# Interface edits in a minibinder against a Nitrospirales response regulator

Target, a two-component system response regulator from Nitrospirales (possibly a single domain): MNSNAENASESPSSGDSSDLPPPRILVVEDDAAAANVLSITLPKLGYVVAGTVSTGEAAIEHMKRERPDLAMMDIRLEGRMDGIKTAQIAQDQFDVPVVYMTAYTGTLAFQCVLGTDPRTQLSKPFTKRDIKAAIDLALSQAKLNNSNPPLAL

Starting minibinder, 66 residues: SNVDLSGYSAAELMEMKAEMEEIYKSMYSYIKSNPQLSSEERSRRLRRLFYGYMEMEEAIRRALAQ

Backbone model:
């Protein structure tokens, strides 16, 4: 129980957020230990784990059956479909926002090529606070984009 | 637009270059093959990708020359 994170000040009491279902997060990660840690951590942060899958193909099949609110996506997945292509499909075909998880050396420098807000990228190793901040921002940006479609990237 | 790569070693910069090329190829392949994109949207995404790639490639090259 995080004393600083427990305060009702994080949840707008006037907004009555307790009536909204928690966001459902799909974890796309081929490292089983990392996926397990996320599966334990995400519920403690107020999210529901929609599933954990280890390949891009499995992620797409999951989204066809049940659209999650967000996908946490390891940028480097083993196999034929990498995490970047998987994320592009998730965004374009399913309207699922993505938080990249990466061990790449220059995460912030890749903003120009990835075209995403670096604050929604998680550089390994990352903390629970980092996870919550990235997911909440990505969900907020997705909601804003649906109301005000992006003019250009 | 001004990418600062000071503080990275030459080995790290070379790794970043390889990582960036990997990302570029994947995104390029997706954009070219996505049937849902209009011609205008495809062109816009390809230009954005190429500009971002060139900006990063230049920044890495300048840092390696230090």
């Amino acid at each position: 129980m995080n004393s600083n994170a427990e305060n009702a000040s994080e949840s707008p009491s006037s907004g009555d957020s307790s009536d909204l279902p928690p966001p459902r997060i799909l974890v796309v990660e081929d490292d089983a230990a990392a996926a397990n840690v996320l599966s334990i951590t995400l519920p403690k942060l107020g999210y529901v784990v929609a599933g954990t899958v280890s390949t891009g193909e499995a992620a797409i099949e999951h989204m066809k059956r049940e659209r999650p609110d967000l996908a946490m996506m390891d940028i480097r997945l083993e196999g034929r479909m990498d995490g970047i292509k998987t994320a592009q499909i998730a965004q374009d075909q399913f309207d699922v926002p993505v938080v990249y998880m990466t061990a790449y050396t220059g995460t912030l420098a890749f903003q120009c090529v990835l075209g995403t807000d670096p604050r929604t990228q998680l550089s390994k190793p990352f903390t629970k606070r980092d996870i919550k901040a990235a997911i909440d921002l990505a969900l907020s940006q997705a909601k804003l984009n649906n109301s005000n479609p992006p003019l250009a990237l | 637009s001004n990418v600062d790569l000071s503080g990275y070693s030459a080995a790290e910069l070379m790794e970043m270059k390889a990582e960036m090329e990997e990302i570029y190829k994947s995104m390029y392949s997706y954009i070219k093959s996505n049937p849902q994109l209009s011609s205008e949207e495809r062109s816009r995404r390809l230009r954005r990708l190429f500009y971002g790639y060139m900006e990063m490639e230049e920044a890495i090259r300048r840092a390696l020359a230090q």

The target site comprised a hydrophobic patch (Ile84, Phe110, Val113, Leu114) bordered by charged residues (Arg76, Asp82, Lys85, Asp92). Binder helix 1 lay across the patch, while helix 2 reached target Asp92, Ala109 and Val113. Nothing was measured; all structures and effects on binding were predicted computationally.

Each round edited the parent sequence, the best binder up to that point, and was judged against it.

## The periphery and the Arg76 edge

In round 1, Glu15→Val/Arg48→Tyr was predicted to be deleterious, and the parent sequence was kept. Position 15 still only grazed target Thr105, and Tyr48 rested on target Leu153 as the arginine had. The more hydrophobic side chains found no new partners, while binder Met56 lost contact with target Val113.

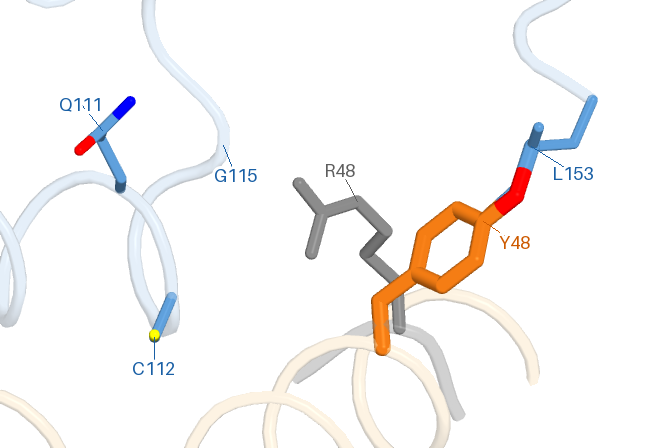
Arg48→Tyr near target Cys112 and Leu153, with the old side chain gray, the new one orange and target residues blue. These views use one predicted model apiece and draw its polar contacts as dashes; the description keeps to bonds found in a majority of the models.

Round 2, Glu22→Tyr/Glu40→Ala, was predicted to be beneficial and was carried forward. Glu22 in helix 1 had formed a salt bridge to target Arg76 and a hydrogen bond to Tyr104. The tyrosine instead lay against target Arg76, Asp82 and Ile84, and binder Glu19 took over the bridge. Position 40 had no stable contact either way, so the ring's broader coverage was the likelier cause, though it was not tested alone.

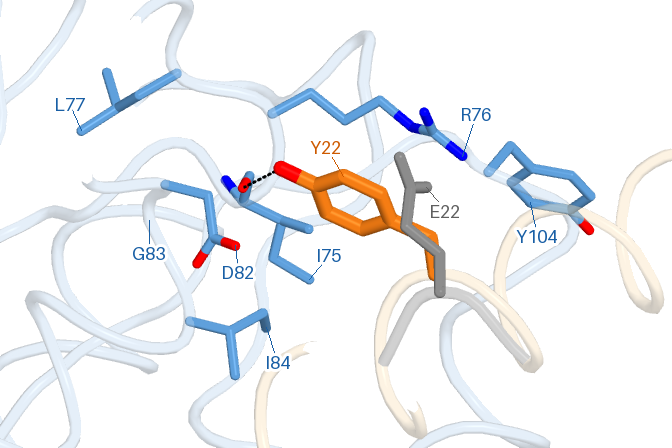
Glu22→Tyr beside target Arg76, Asp82, Ile84 and Tyr104.

## Helix 1 over the hydrophobic patch

Glu19→Asp/Ile23→Ala/Gly52→Asn, in round 3, was predicted to strengthen binding and entered the parent sequence. Asp19 kept the bridge to target Arg76 and added contact with Gly106. Ala23 no longer reached target Ile84 but still met Phe110, Val113 and Leu114. On helix 2, Asn52 hydrogen-bonded to the backbone of target Val113, which glycine had scarcely touched. A closer fit of helix 1, the new bond, or both may have helped.

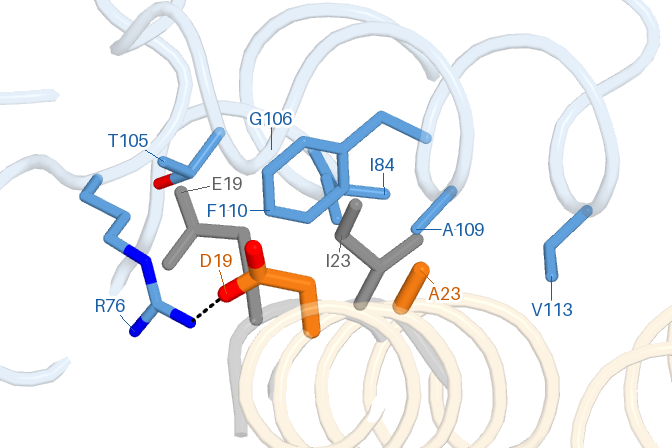
Ile23→Ala and Glu19→Asp with target Arg76, Ile84, Phe110 and Val113.

Round 4 introduced Met20→Ala/Ser29→Asp, which was predicted to be advantageous and was retained. Position 20 remained marginal to target Ala109 and Val113, and Asp29 gave up serine's hydrogen bond to target Lys85. Elsewhere, binder Tyr22 gained a hydrogen bond to target Asp82, and binder Met56 regained target Val113, suggesting an indirect benefit.

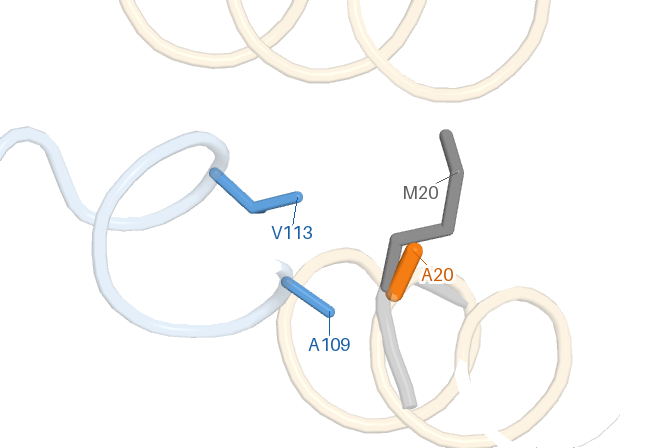
Met20→Ala near target Ala109 and Val113.

In round 5, Tyr22→Arg/Met56→Val was predicted to weaken binding and was discarded. Arginine forfeited the ring's packing and hydrogen bond and brought a positive charge close to target Arg76, probably causing repulsion. The shorter Val56 also lost target Ala109.

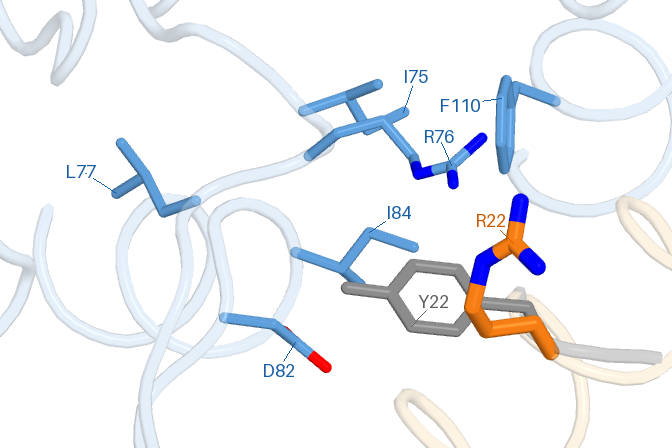
Tyr22→Arg beside target Arg76, Asp82 and Phe110.

Ala18→Tyr/Tyr22→Trp was predicted to be neutral in round 6, leaving the parent sequence unchanged. Position 18 only brushed target Arg76 before and after. Trp22 kept tyrosine's packing partners and added target Ile75, but lacked the hydrogen bond to Asp82, changes that may have offset each other.

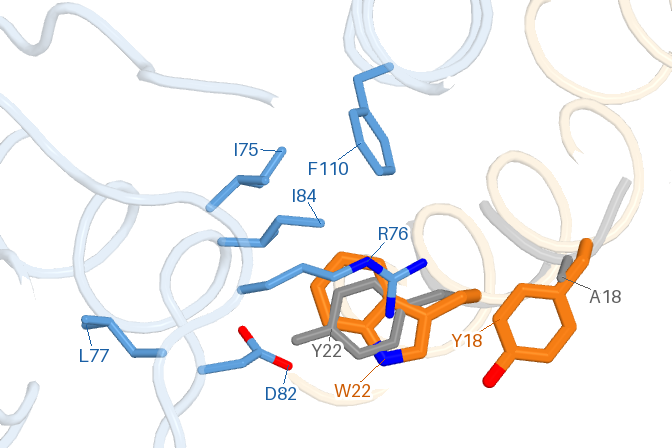
Tyr22→Trp and Ala18→Tyr with target Ile75, Arg76 and Asp82.

## The charged border and the central contacts

For round 7, Asp19→Asn/Arg45→Glu/Leu49→Gln was predicted to be severely damaging and was rejected. The variant could not be placed reliably on the target. Asp19 and Arg45 had formed salt bridges with target Arg76 and Asp92, respectively, while Leu49 had skimmed target Val113. Neutralizing one charge and reversing the other plausibly released both ends of the interface.

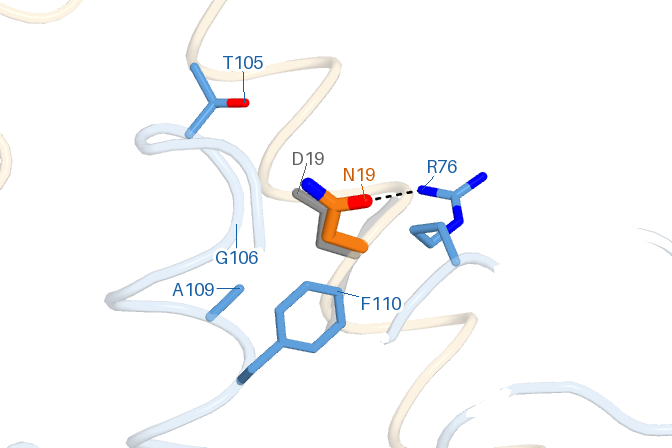
Asp19→Asn with target Arg76, Gly106 and Phe110.

Round 8, Ser26→His/Met27→Ser/Asn52→Val, was predicted to be strongly deleterious and was dropped. His26 preserved serine's hydrogen bond to target Asp82, but Ser27 hardly reached target Ile84, Gln88 and Leu114, which methionine had covered. Val52 touched target Val113, yet its side chain could not bond to the backbone. Lost packing and lost polar anchoring may both have mattered.

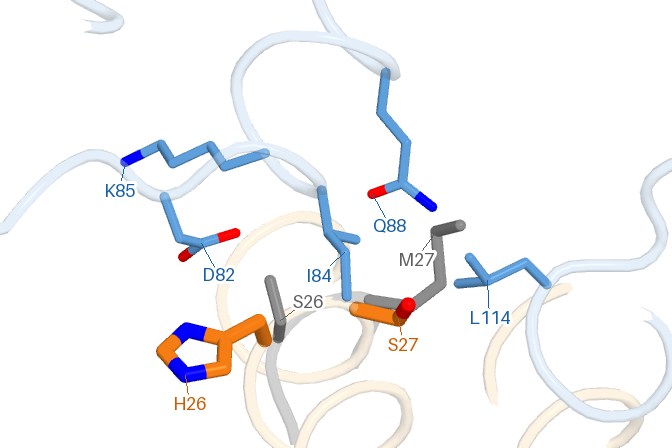
Ser26→His and Met27→Ser near target Asp82, Ile84, Gln88 and Leu114.

In round 9, Asp19→Glu/Asp29→Arg was predicted to weaken binding and was not kept. Glu19 made the same contacts as aspartate, and Arg29 had no stable partner, so the contacts explained little. Replacing an acid with a base near target Lys85 may have been unfavorable.

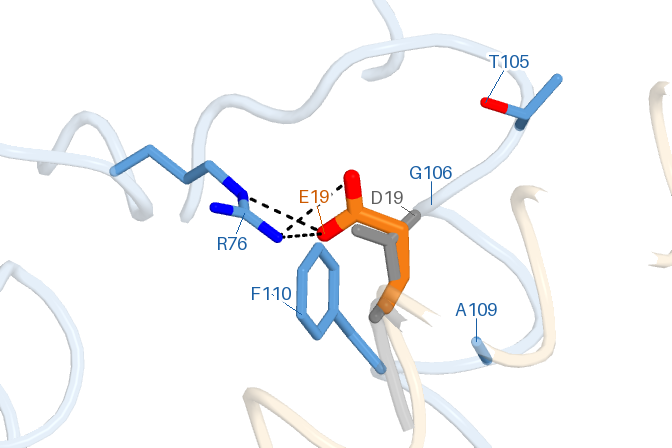
Asp19→Glu beside target Arg76, Gly106 and Phe110.

Ala23→Asp/Met56→Leu, in round 10, was predicted to be highly damaging and was set aside. The binder shifted: Asp23 left the hydrophobic patch to hydrogen-bond with target Thr102 and the Ala103 backbone, and position 56 moved from target Ala109, Cys112 and Val113 to Tyr104. The cost of burying a carboxylate among nonpolar groups probably favored this rearrangement.

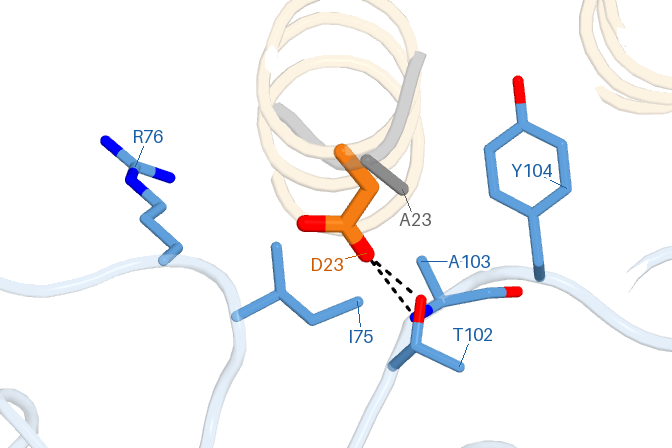
Ala23→Asp near target Thr102, Ala103 and Tyr104, with the old binder overlaid on the new pose.

Round 11 brought Tyr24→Asn/Arg45→Tyr, which was predicted to be deleterious and was discarded. Position 24 stayed at the fringe of target Val113. Tyr45 traded the salt bridge with target Asp92 for packing against Leu151 and Leu153 at the target's C-terminus, apparently a poor exchange.

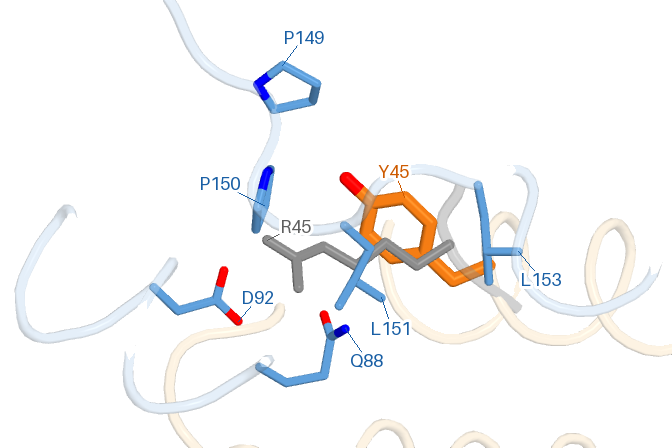
Arg45→Tyr with target Asp92, Leu151 and Leu153.

## Helix 1 near target residues 102–109

In round 12, Met16→Val/Ala20→Pro was predicted to weaken binding greatly, and the parent sequence stood. Val16 and Pro20 made firmer contact with target Thr105 and Ala109, respectively, but hydrogen bonds from binder Glu15 to target Thr105 and from binder Tyr22 to target Asp82 disappeared. Proline lacks a backbone amide hydrogen and may have distorted helix 1.

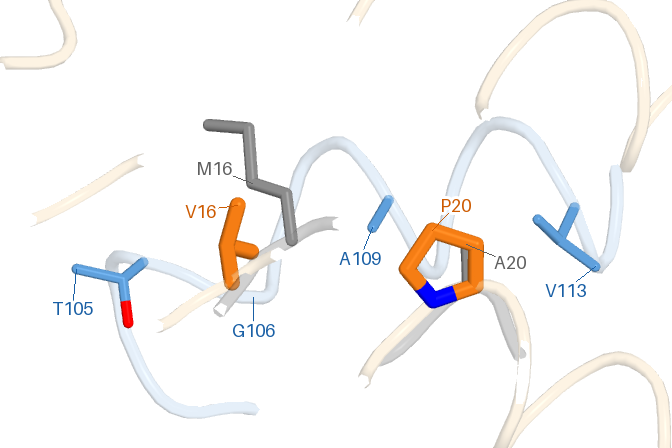
Met16→Val and Ala20→Pro near target Thr105 and Ala109.

Ala23→Glu/Tyr24→Phe was predicted to be damaging in round 13 and was dropped. The binder again moved, with Glu23 bonding to target Thr102 and the Ala103 backbone, close to the like-charged Asp74. Phe24 grazed target Tyr104 instead of Val113. As with aspartate, an acid at position 23 seemed incompatible with the hydrophobic patch.

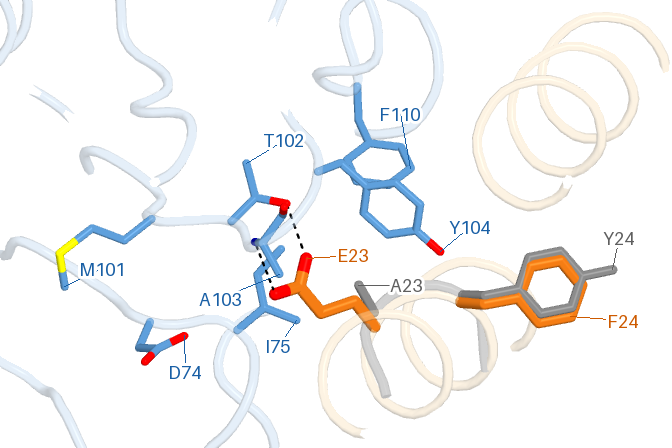
Ala23→Glu and Tyr24→Phe near target Asp74, Thr102 and Tyr104, with the old binder overlaid on the new pose.

## Around target Asp82, Gln88 and Val113

Round 14, Ser26→Tyr/Asn52→Trp, was predicted to be strongly deleterious and was rejected. No dependable bound arrangement emerged. Ser26 and Asn52 had hydrogen-bonded to target Asp82 and the Val113 backbone, respectively, and large rings probably could not fit at one or both positions.

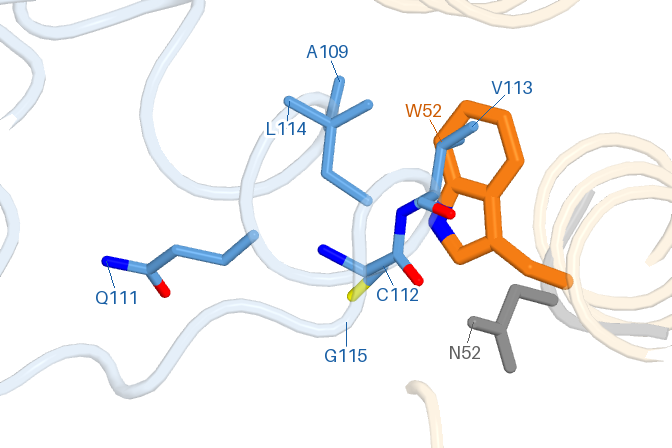
Asn52→Trp near target Cys112, Val113 and Leu114, with the variant overlaid on the earlier design's pose.

In round 15, Ser26→Asn/Gln36→Leu was predicted to be tolerated, without gain, and was not adopted. Asn26 lay against target Asp82 and Ile84, but neither it nor binder Tyr22 now hydrogen-bonded to Asp82. Closer packing of binder loop residue Leu36 on target Gln93, and of binder Tyr53 on target Val113, may have compensated.

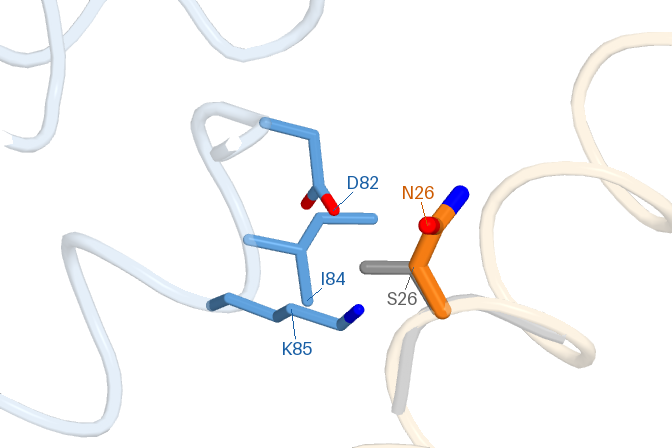
Ser26→Asn beside target Asp82, Ile84 and Lys85.

Asp29→Glu/Tyr30→Met/Leu49→Tyr, in round 16, was predicted to weaken binding and was discarded. Glu29 gained a salt bridge to target Lys85, and Tyr49 reached target Leu114. However, Met30 met only target Lys85, abandoning tyrosine's packing and its hydrogen bonds to target Asp92 and the Gln88 backbone. Binder Arg45 also lost its salt bridge, and these losses likely outweighed the gains.

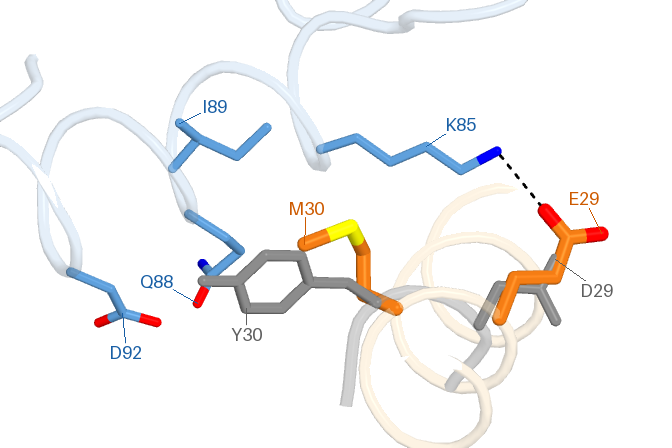
Tyr30→Met and Asp29→Glu with target Lys85, Gln88, Ile89 and Asp92.

In round 17, Ser26→Phe/Asn52→Tyr was predicted to be severely damaging and was not kept. As in round 14, bulky aromatics replaced compact hydrogen-bonding residues and the binder's placement became uncertain. Crowding was again plausible, although neither position was tested alone.

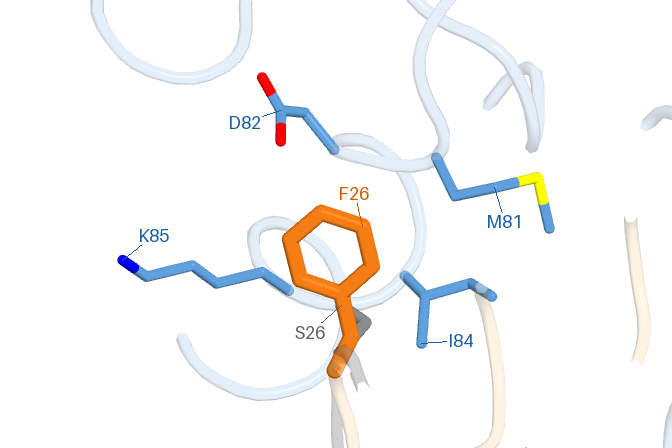
Ser26→Phe with target Asp82, Ile84 and Lys85.

## The whole interface

The best design came from round 4 and was predicted to bind far better than the start. It carried Glu19→Asp/Met20→Ala/Glu22→Tyr/Ile23→Ala/Ser29→Asp/Glu40→Ala/Gly52→Asn.

Final sequence: SNVDLSGYSAAELMEMKADAEYAYKSMYDYIKSNPQLSSAERSRRLRRLFYNYMEMEEAIRRALAQ

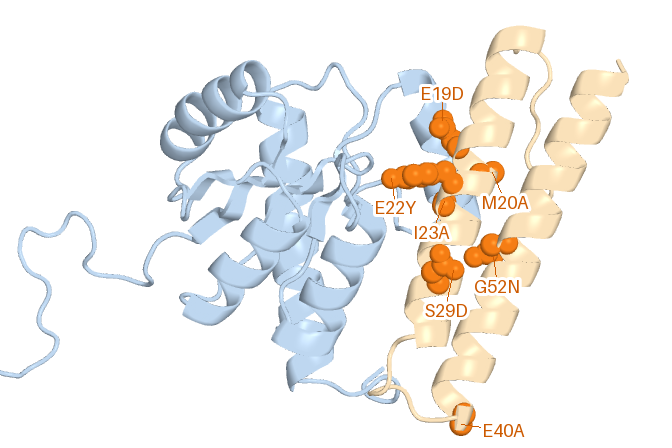
The final complex, with the target pale blue, the binder pale orange and side chains that differ from the start as orange spheres.

Because edits were always combined, preferences at single positions remained inferences. Over the target's hydrophobic surface, the predictions favored an aromatic ring at binder position 22, a small nonpolar residue at 23, and methionine at 27 and 56. Around these, they favored an acid at 19 facing target Arg76, and binder Tyr30 and Arg45 engaging target Asp92. Compact polar residues suited position 26, beside target Asp82, and position 52, against the target Val113 backbone.

The predictions disfavored designs with an acid at 23, a positive charge at 22, proline within helix 1, or large aromatics at both 26 and 52. New peripheral contacts did not appear to repay the loss of interactions with target Asp92.